The target is a cyclic nucleotide-binding domain-containing protein from Roseicyclus sp.

Target sequence: MRKDDILGLNLDHYPRQSFGAGDVVLSDGSETDRMLVVIDGRLGIDRVSKPLGPGDIVKSIEFFGASHYAGEVRGRGPGQVAVLPRGAVRACLDAQGAMTWNLACALAIEAIAASKEHA

Starting binder sequence: MSIKFFSKEELKFLLFLLTEPPREDALEALLFLNKIISNPEEKELWNEGVDRLVEKYKDNPEAFIEYIDEVDEIYEEE

Folding the sequences together gives this model.
Amino acid sequence: MRKDDILGLNLDHYPRQSFGAGDVVLSDGSETDRMLVVIDGRLGIDRVSKPLGPGDIVKSIEFFGASHYAGEVRGRGPGQVAVLPRGAVRACLDAQGAMTWNLACALAIEAIAASKEHA
Amino acid sequence: MSIKFFSKEELKFLLFLLTEPPREDALEALLFLNKIISNPEEKELWNEGVDRLVEKYKDNPEAFIEYIDEVDEIYEEE
């Protein structure tokens, strides 16, 4: 399944960030000003046992539902992510429908609230 | 195993809450969210978020619509 067919985003139009094993791909406390999508390789997230792989969106709940990411994301080996500015993601969702962005944010906010209740 | 992120019941309920006025963009939003939430690691937590919204607003669809209209401002700086 092609990623650009699913989201309406053409990942080929966005910059790539390469990483190696142990490289910090996403820093704790960084702003949710961009969405990272794994193109190649694997990423590890603290407290999460299964690494992210190609096609996965890095911490999608926090991207939509928070102003800052929590925790680090590091390479498990060499790979690449696509870097999609927040404004570009919003524009893509706005093109899908007037409430698409807001609904995504609302669902993510509730998911974050649910996770705090389990903490 | 490939499973849908939103159950049909949850999608139907969200569509019901957004049916007035015409809400074709709500249907597109639900299909889009299903695709972006295909990440299996986050899928269960996204489902809990849906359950929370449904439980909060199932009896008050006007409040749900009002919240969705205003949620963009929740991201404003602390």

All structures and binding outcomes described here were computed rather than measured.

## Design 1

I68L was computed to make no real difference, and the starting sequence remained the working design. On the binder's fourth helix, leucine lay against the target's Met99, Asn102 and Leu103 as isoleucine had, and kept the backbone hydrogen bond to Asn102. The site apparently accepted either branching pattern.

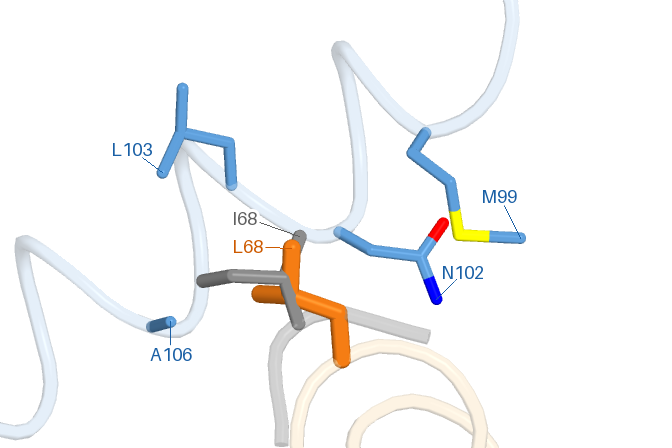
I68L beside target Met99, Asn102 and Leu103, with the old side chain gray, the new one orange and target residues blue. Here and below, any dashes link polar atoms that lie close in one sampled model; the discussion ignores those that don't recur across predictions.

## Design 2

F6M/L53F/K56Q/D72E was computed to be strongly unfavorable. Methionine gave up the binder's Phe6 contact with target Leu107, Phe53 no longer reached target Ala106, and Gln56 reduced a salt bridge with target Glu110 to a hydrogen bond. Binder Glu72 preserved the salt bridge to Arg90. The losses may have added up, but no edit was tested alone.

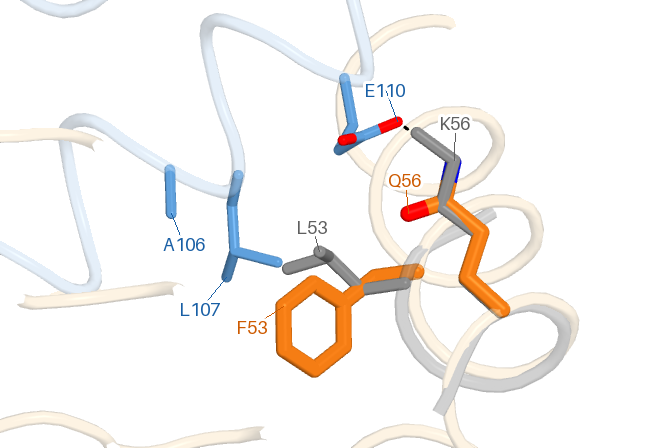
L53F and K56Q near target Ala106, Leu107 and Glu110.

## Design 3

E28L/E42K/K56R came out unfavorable in the computation. Binder position 28 still only grazed the target, and Arg56 kept the salt bridge to Glu110. The clearest change was in the binder's third helix, where Glu42 had hydrogen-bonded to target Ser60 and the Ser60 and Ile61 backbone. Lysine lost those bonds and, although it paired with target Glu62, brought a positive charge close to target Lys59.

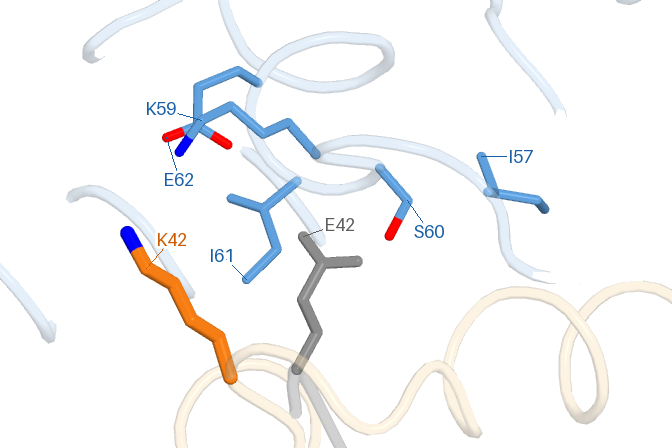
E42K near target Lys59, Ser60, Ile61 and Glu62.

## Design 4

For G49R, the computed effect was strongly unfavorable. The binder's Gly49, in the third helix, had sat just within reach of target Leu107, Glu110 and Ala111. With arginine there, no reliable binding pose emerged. Most likely the absence of a side chain had let the two helices approach closely, leaving no room for a long one.

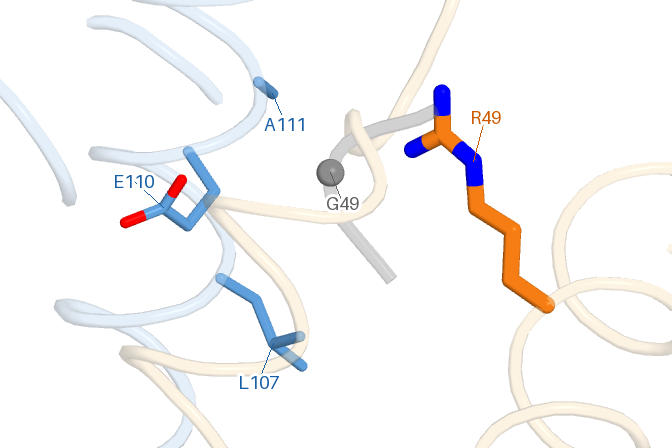
G49R laid onto the earlier pose, near target Leu107, Glu110 and Ala111.

## Design 5

A26L was computed to be favorable and gave the new working design. Ala26, on the binder's second helix, had made no consistent contact, whereas leucine reached the target's Met99. Binder Leu18 lost its own contact with that methionine, so the gain may reflect better hydrophobic cover of Met99 from this helix.

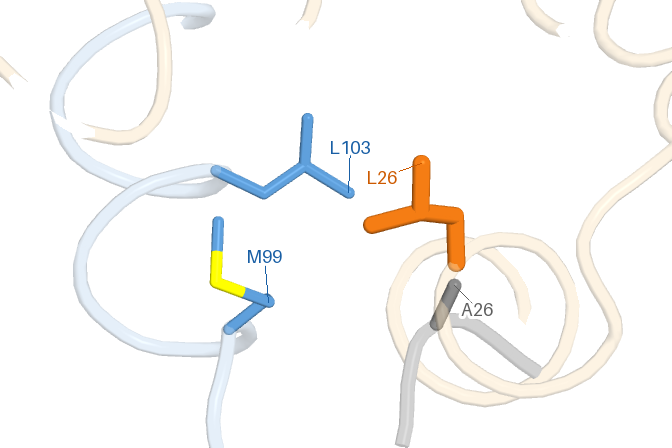
A26L near target Met99 and Leu103.

## Design 6

A29Y/E42D/I68L was computed to be unfavorable, and the pose shifted. Binder Ala29 had rested on target Thr100, but tyrosine lay against Gln96 instead, and the binder's Leu26 and Leu30 lost their hold on Met99 and Leu103. The shorter Asp42 made no hydrogen bonds to target Ser60. Since I68L had been neutral alone, the other two edits were the likelier causes.

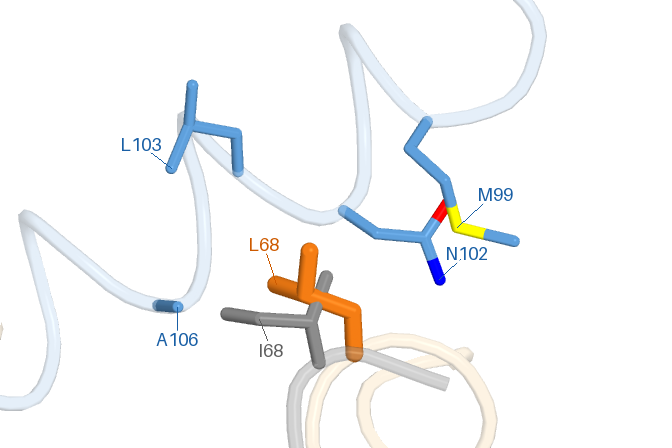
I68L near target Met99, Asn102, Leu103 and Ala106.

## Design 7

With N39H/L53H/V71A/Y75F, the computed result was strongly unfavorable. Binder His39 gained contacts with the target loop around Lys50, but His53 placed a polar ring against the nonpolar Ala106 and Leu107. Ala71 lost touch with target Asn102, and Phe75 lacked the hydroxyl that could bond to target Thr32 and Arg86. Any of these costs could have contributed.

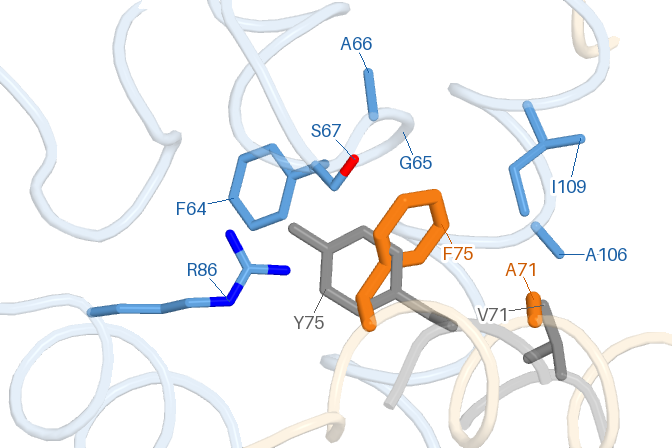
Y75F and V71A near target Gly65, Ala66, Arg86 and Ala106.

## Design 8

E41D, which shortened an acid on the binder's third helix, was computed to be unfavorable. Both side chains only brushed the target's Ser49 and Lys50. Elsewhere a few contacts formed, and binder Arg52 lost one with Ala113, but these changes did not explain the result. Aspartate's weaker preference for helices was one possible reason.

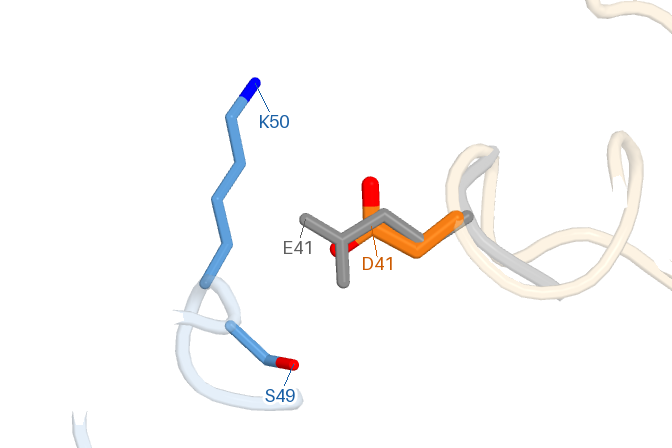
E41D beside target Ser49 and Lys50.

## Design 9

E76M left the computed binding essentially unchanged and was not kept. Near the end of the binder's fourth helix, neither glutamate nor methionine made lasting contact with the target, so the added hydrophobic surface presumably had nothing to cover.

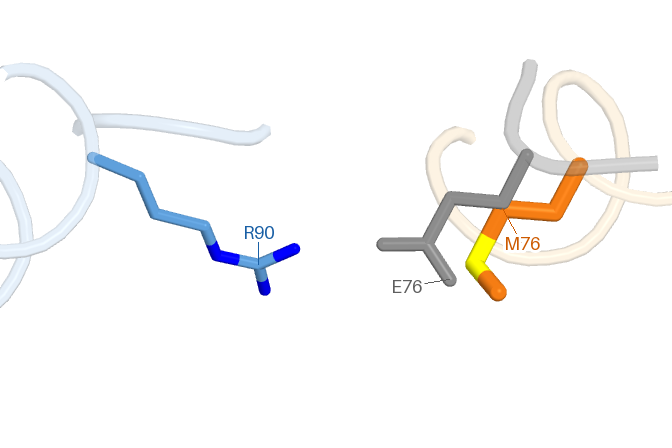
E76M with target Arg90.

## Design 10

The computation found T19D/V54L/K58G unfavorable. None of these binder positions, two in loops and one in the third helix, touched the target consistently before or after. The contacts offered no explanation, though the edits may have disturbed the binder's own fold.

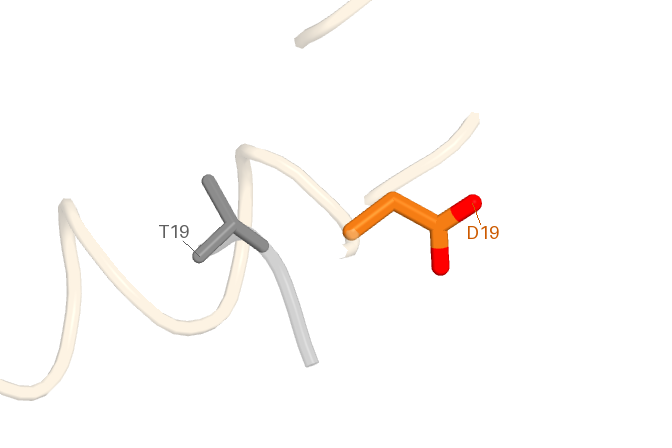
T19D, with the old binder laid onto the new pose and no target residue close enough to draw.

## Design 11

E42R was computed to be strongly unfavorable. The binder's arginine touched target Ile61 and formed a salt bridge with Glu62, but gave up glutamate's hydrogen bonds to the side chain and backbone of Ser60. This edit isolated the position, and suggested that a carboxylate able to reach Ser60 was worth much more than a new ion pair nearby.

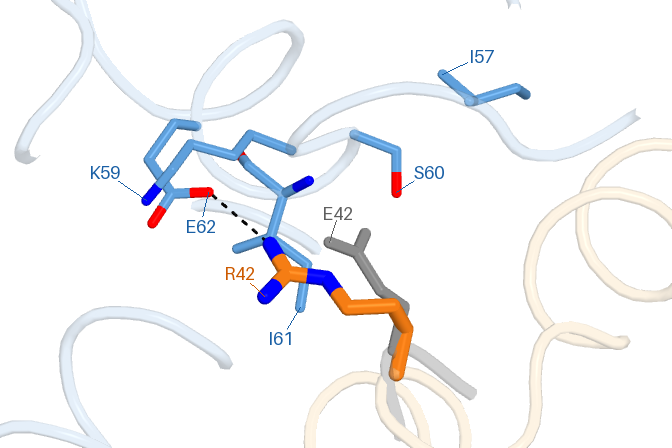
E42R near target Ser60, Ile61 and Glu62.

## Design 12

L30Y/I36L/I68L/E76A was computed to be favorable, and all four edits entered the working design. On the binder's second helix, Tyr30 lay on target Leu107 where leucine had met Leu103, and Leu36 extended a contact with target Leu7 to Ile6 and Ile57. Binder Leu68 now covered Leu103, while Ala76 touched target Ile112 and made a backbone hydrogen bond with Gly65. Broader hydrophobic packing was a plausible cause, though the credit could not be divided.

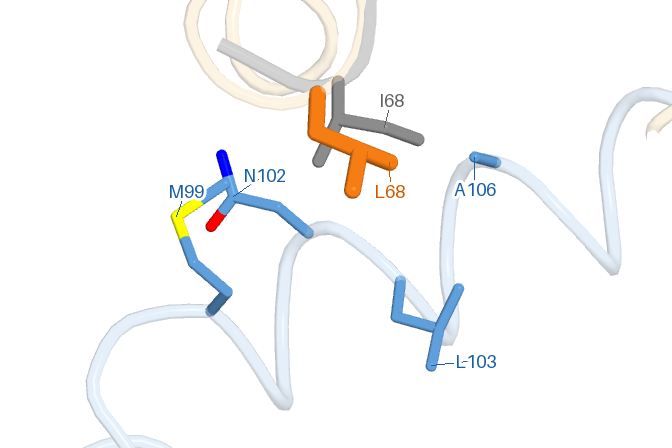
I68L near target Met99, Asn102, Leu103 and Ala106.

## Design 13

V71A/Y75A/E78Q proved favorable in the computation and became the working design. The binder's Tyr75 had by now been making only glancing contact. Alanine there settled against target Gly65, Cys105 and Ile109, with a backbone hydrogen bond to Ser67. Binder Ala71 stayed on Cys105 and Ala106, and Gln78 bonded to the Gly65 backbone in place of a backbone bond to Lys116. Smaller side chains may have let the fourth helix lie closer, although V71A had also been part of the unfavorable Design 7.

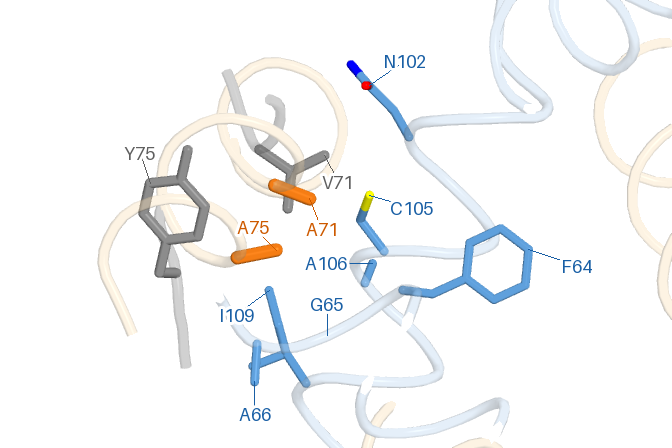
Y75A and V71A near target Gly65, Cys105, Ala106 and Ile109.

## Design 14

D69K was computed to be neutral, so the working design stood. This position on the binder's fourth helix only skimmed the target's Met99 and Asn102 with either side chain. With no charged partner in contact, reversing the charge seemed to matter little.

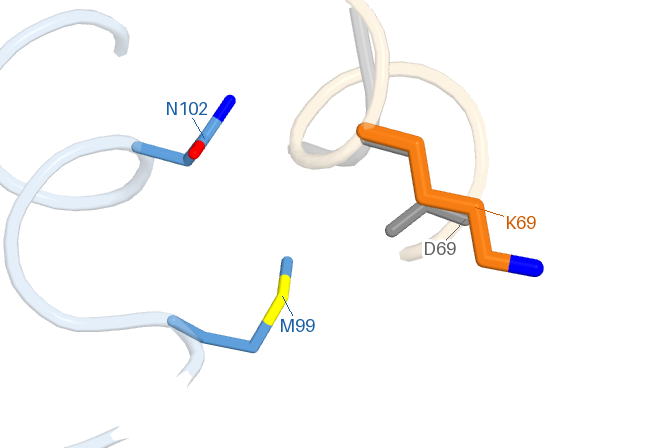
D69K beside target Met99 and Asn102.

## Design 15

A29E/E42D/K56R/A75R had a strongly unfavorable computed effect, with a shift in pose. The binder's Glu29, Asp42 and Arg56 all came away from the target, forfeiting the contact with Thr100, the hydrogen bonds to Ser60 and the salt bridge to Glu110, respectively. Binder Arg75 spread over the target's Phe64 to Ala66 but approached the like charge of Arg86. Several anchors were lost together, so no single cause stood out.

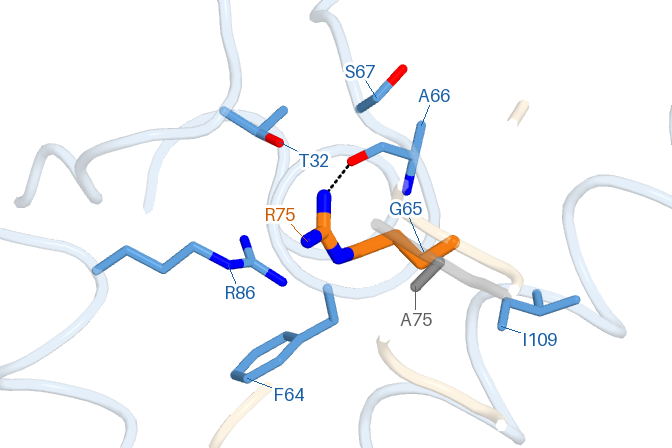
A75R near target Phe64, Gly65, Ala66 and Arg86.

## Design 16

N39R brought no appreciable computed change and was not carried forward. In the loop between the binder's second and third helices, asparagine had hydrogen-bonded to target Asp56. Arginine made a salt bridge with it, touched Leu52 and bonded to the backbone of Lys50 and Pro51. The cost of ordering and desolvating a long charged side chain may have offset these gains.

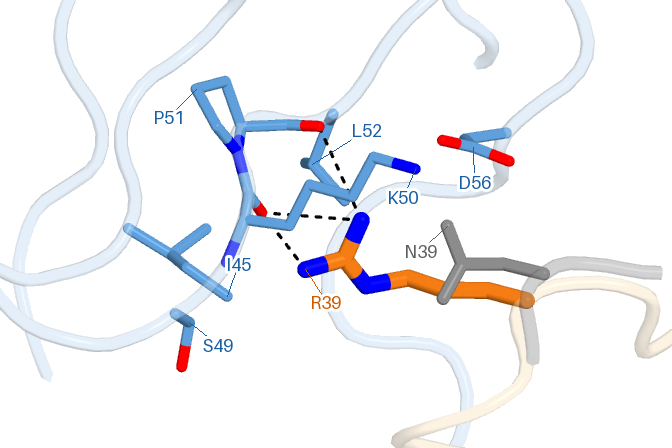
N39R near target Lys50, Pro51, Leu52 and Asp56.

## Design 17

The computed effect of E48F was neutral, leaving the working design as it was. The binder's Glu48, on the third helix, had hydrogen-bonded to target His118, while phenylalanine merely grazed Ala114. That bond was apparently dispensable, and the ring found little to pack against.

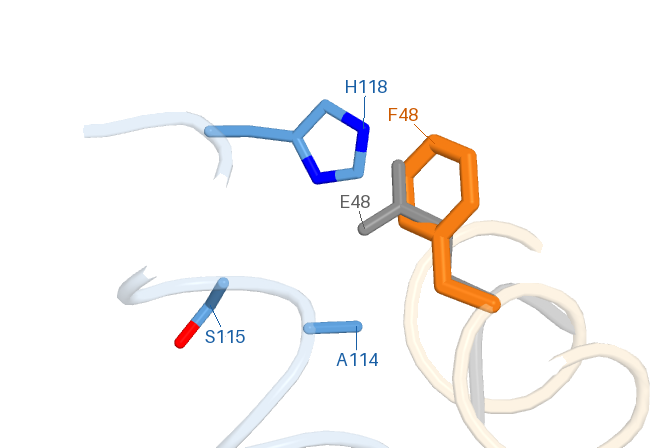
E48F near target Ala114, Ser115 and His118.

## Design 18

A29Y/N39R/D69K was computed to be unfavorable. Binder Tyr29 kept contact with target Thr100 and added Gln96, Arg39 bonded to the target's loop backbone without bridging to Asp56, and Lys69 stayed peripheral. N39R and D69K had each been neutral in this same working design, which pointed to the bulky tyrosine or to an effect of the combination.

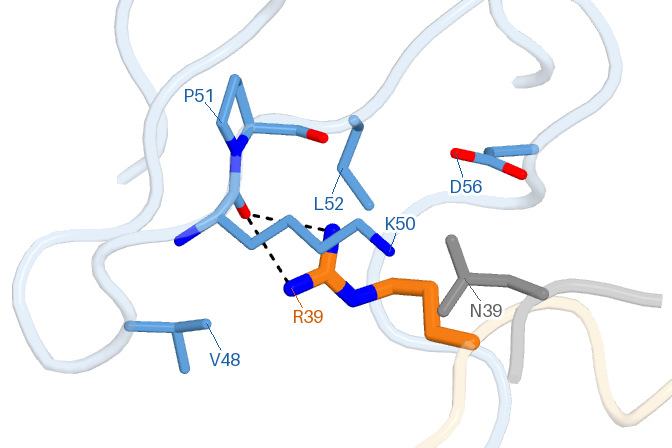
N39R near target Lys50, Pro51, Leu52 and Asp56.

## Design 19

E42N/R52M/A75V/Q78N was computed to be strongly unfavorable, and no dependable pose was found. The edits removed the binder's carboxylate at target Ser60 and the arginine that had bridged target Glu110 and Glu117. They also enlarged the alanine facing Gly65 and shortened the glutamine bonded to it. Without a pose, their separate effects could not be judged.

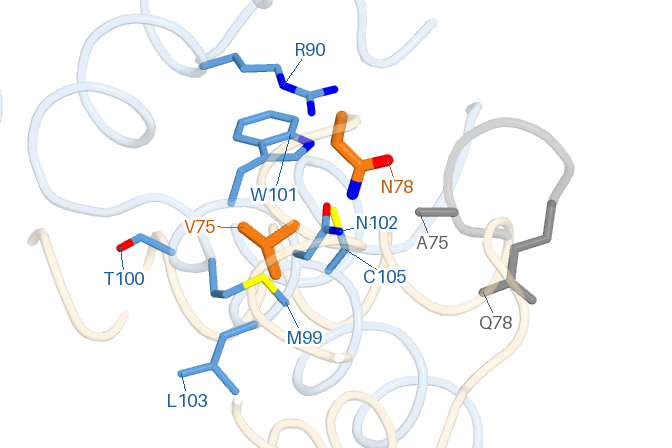
A75V and Q78N laid onto the earlier pose, with target Arg90, Met99 to Leu103, and Cys105.

## What the target wants from a binder

The best design overall was Design 13, predicted to bind far better than the start. It carried A26L/L30Y/I36L/I68L/V71A/Y75A/E76A/E78Q.

Final binder sequence: MSIKFFSKEELKFLLFLLTEPPREDLLEAYLFLNKLISNPEEKELWNEGVDRLVEKYKDNPEAFIEYLDEADEIAAEQ

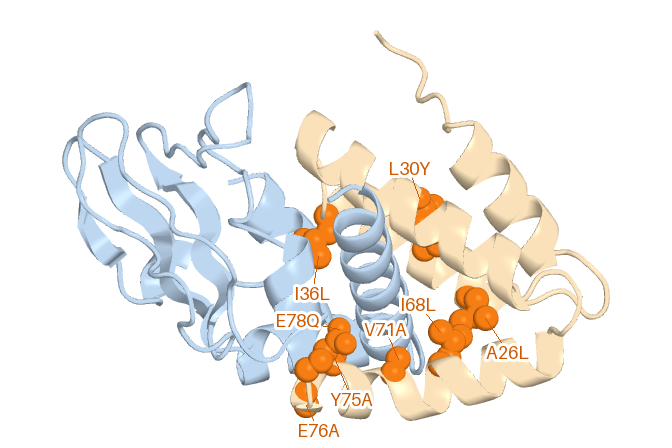
The final complex, target pale blue and binder pale orange, with side chains that differ from the start as orange spheres.

The predictions favored hydrophobic cover along the target helix from Met99 to Ile109, supplied by the binder's Leu26, Tyr30, Leu33, Val50, Leu53 and Leu68. Binder Leu36 covered the patch at target Ile6, Leu7 and Ile57. Trp46, never edited, spanned target Ser60, Ile61, Phe64 and Leu107.

Among polar residues, the clearest predicted need was binder Glu42 bonding to target Ser60, since every design that replaced it fared worse. The best design also kept binder Arg52 and Lys56 against target Glu110, Arg52 against Glu117, and Asp72 against Arg90, though none was tested alone.

Where the chains came close, the predictions favored small binder residues: glycine at 49 and, on evidence from combined edits, alanine at 29, 71 and 75. They argued against bulk at 29 or 49, positive charge at 42, and shortening the acid at 41 or 42. Single edits at binder positions 39, 48, 69 and 76 were tolerated but brought no predicted gain.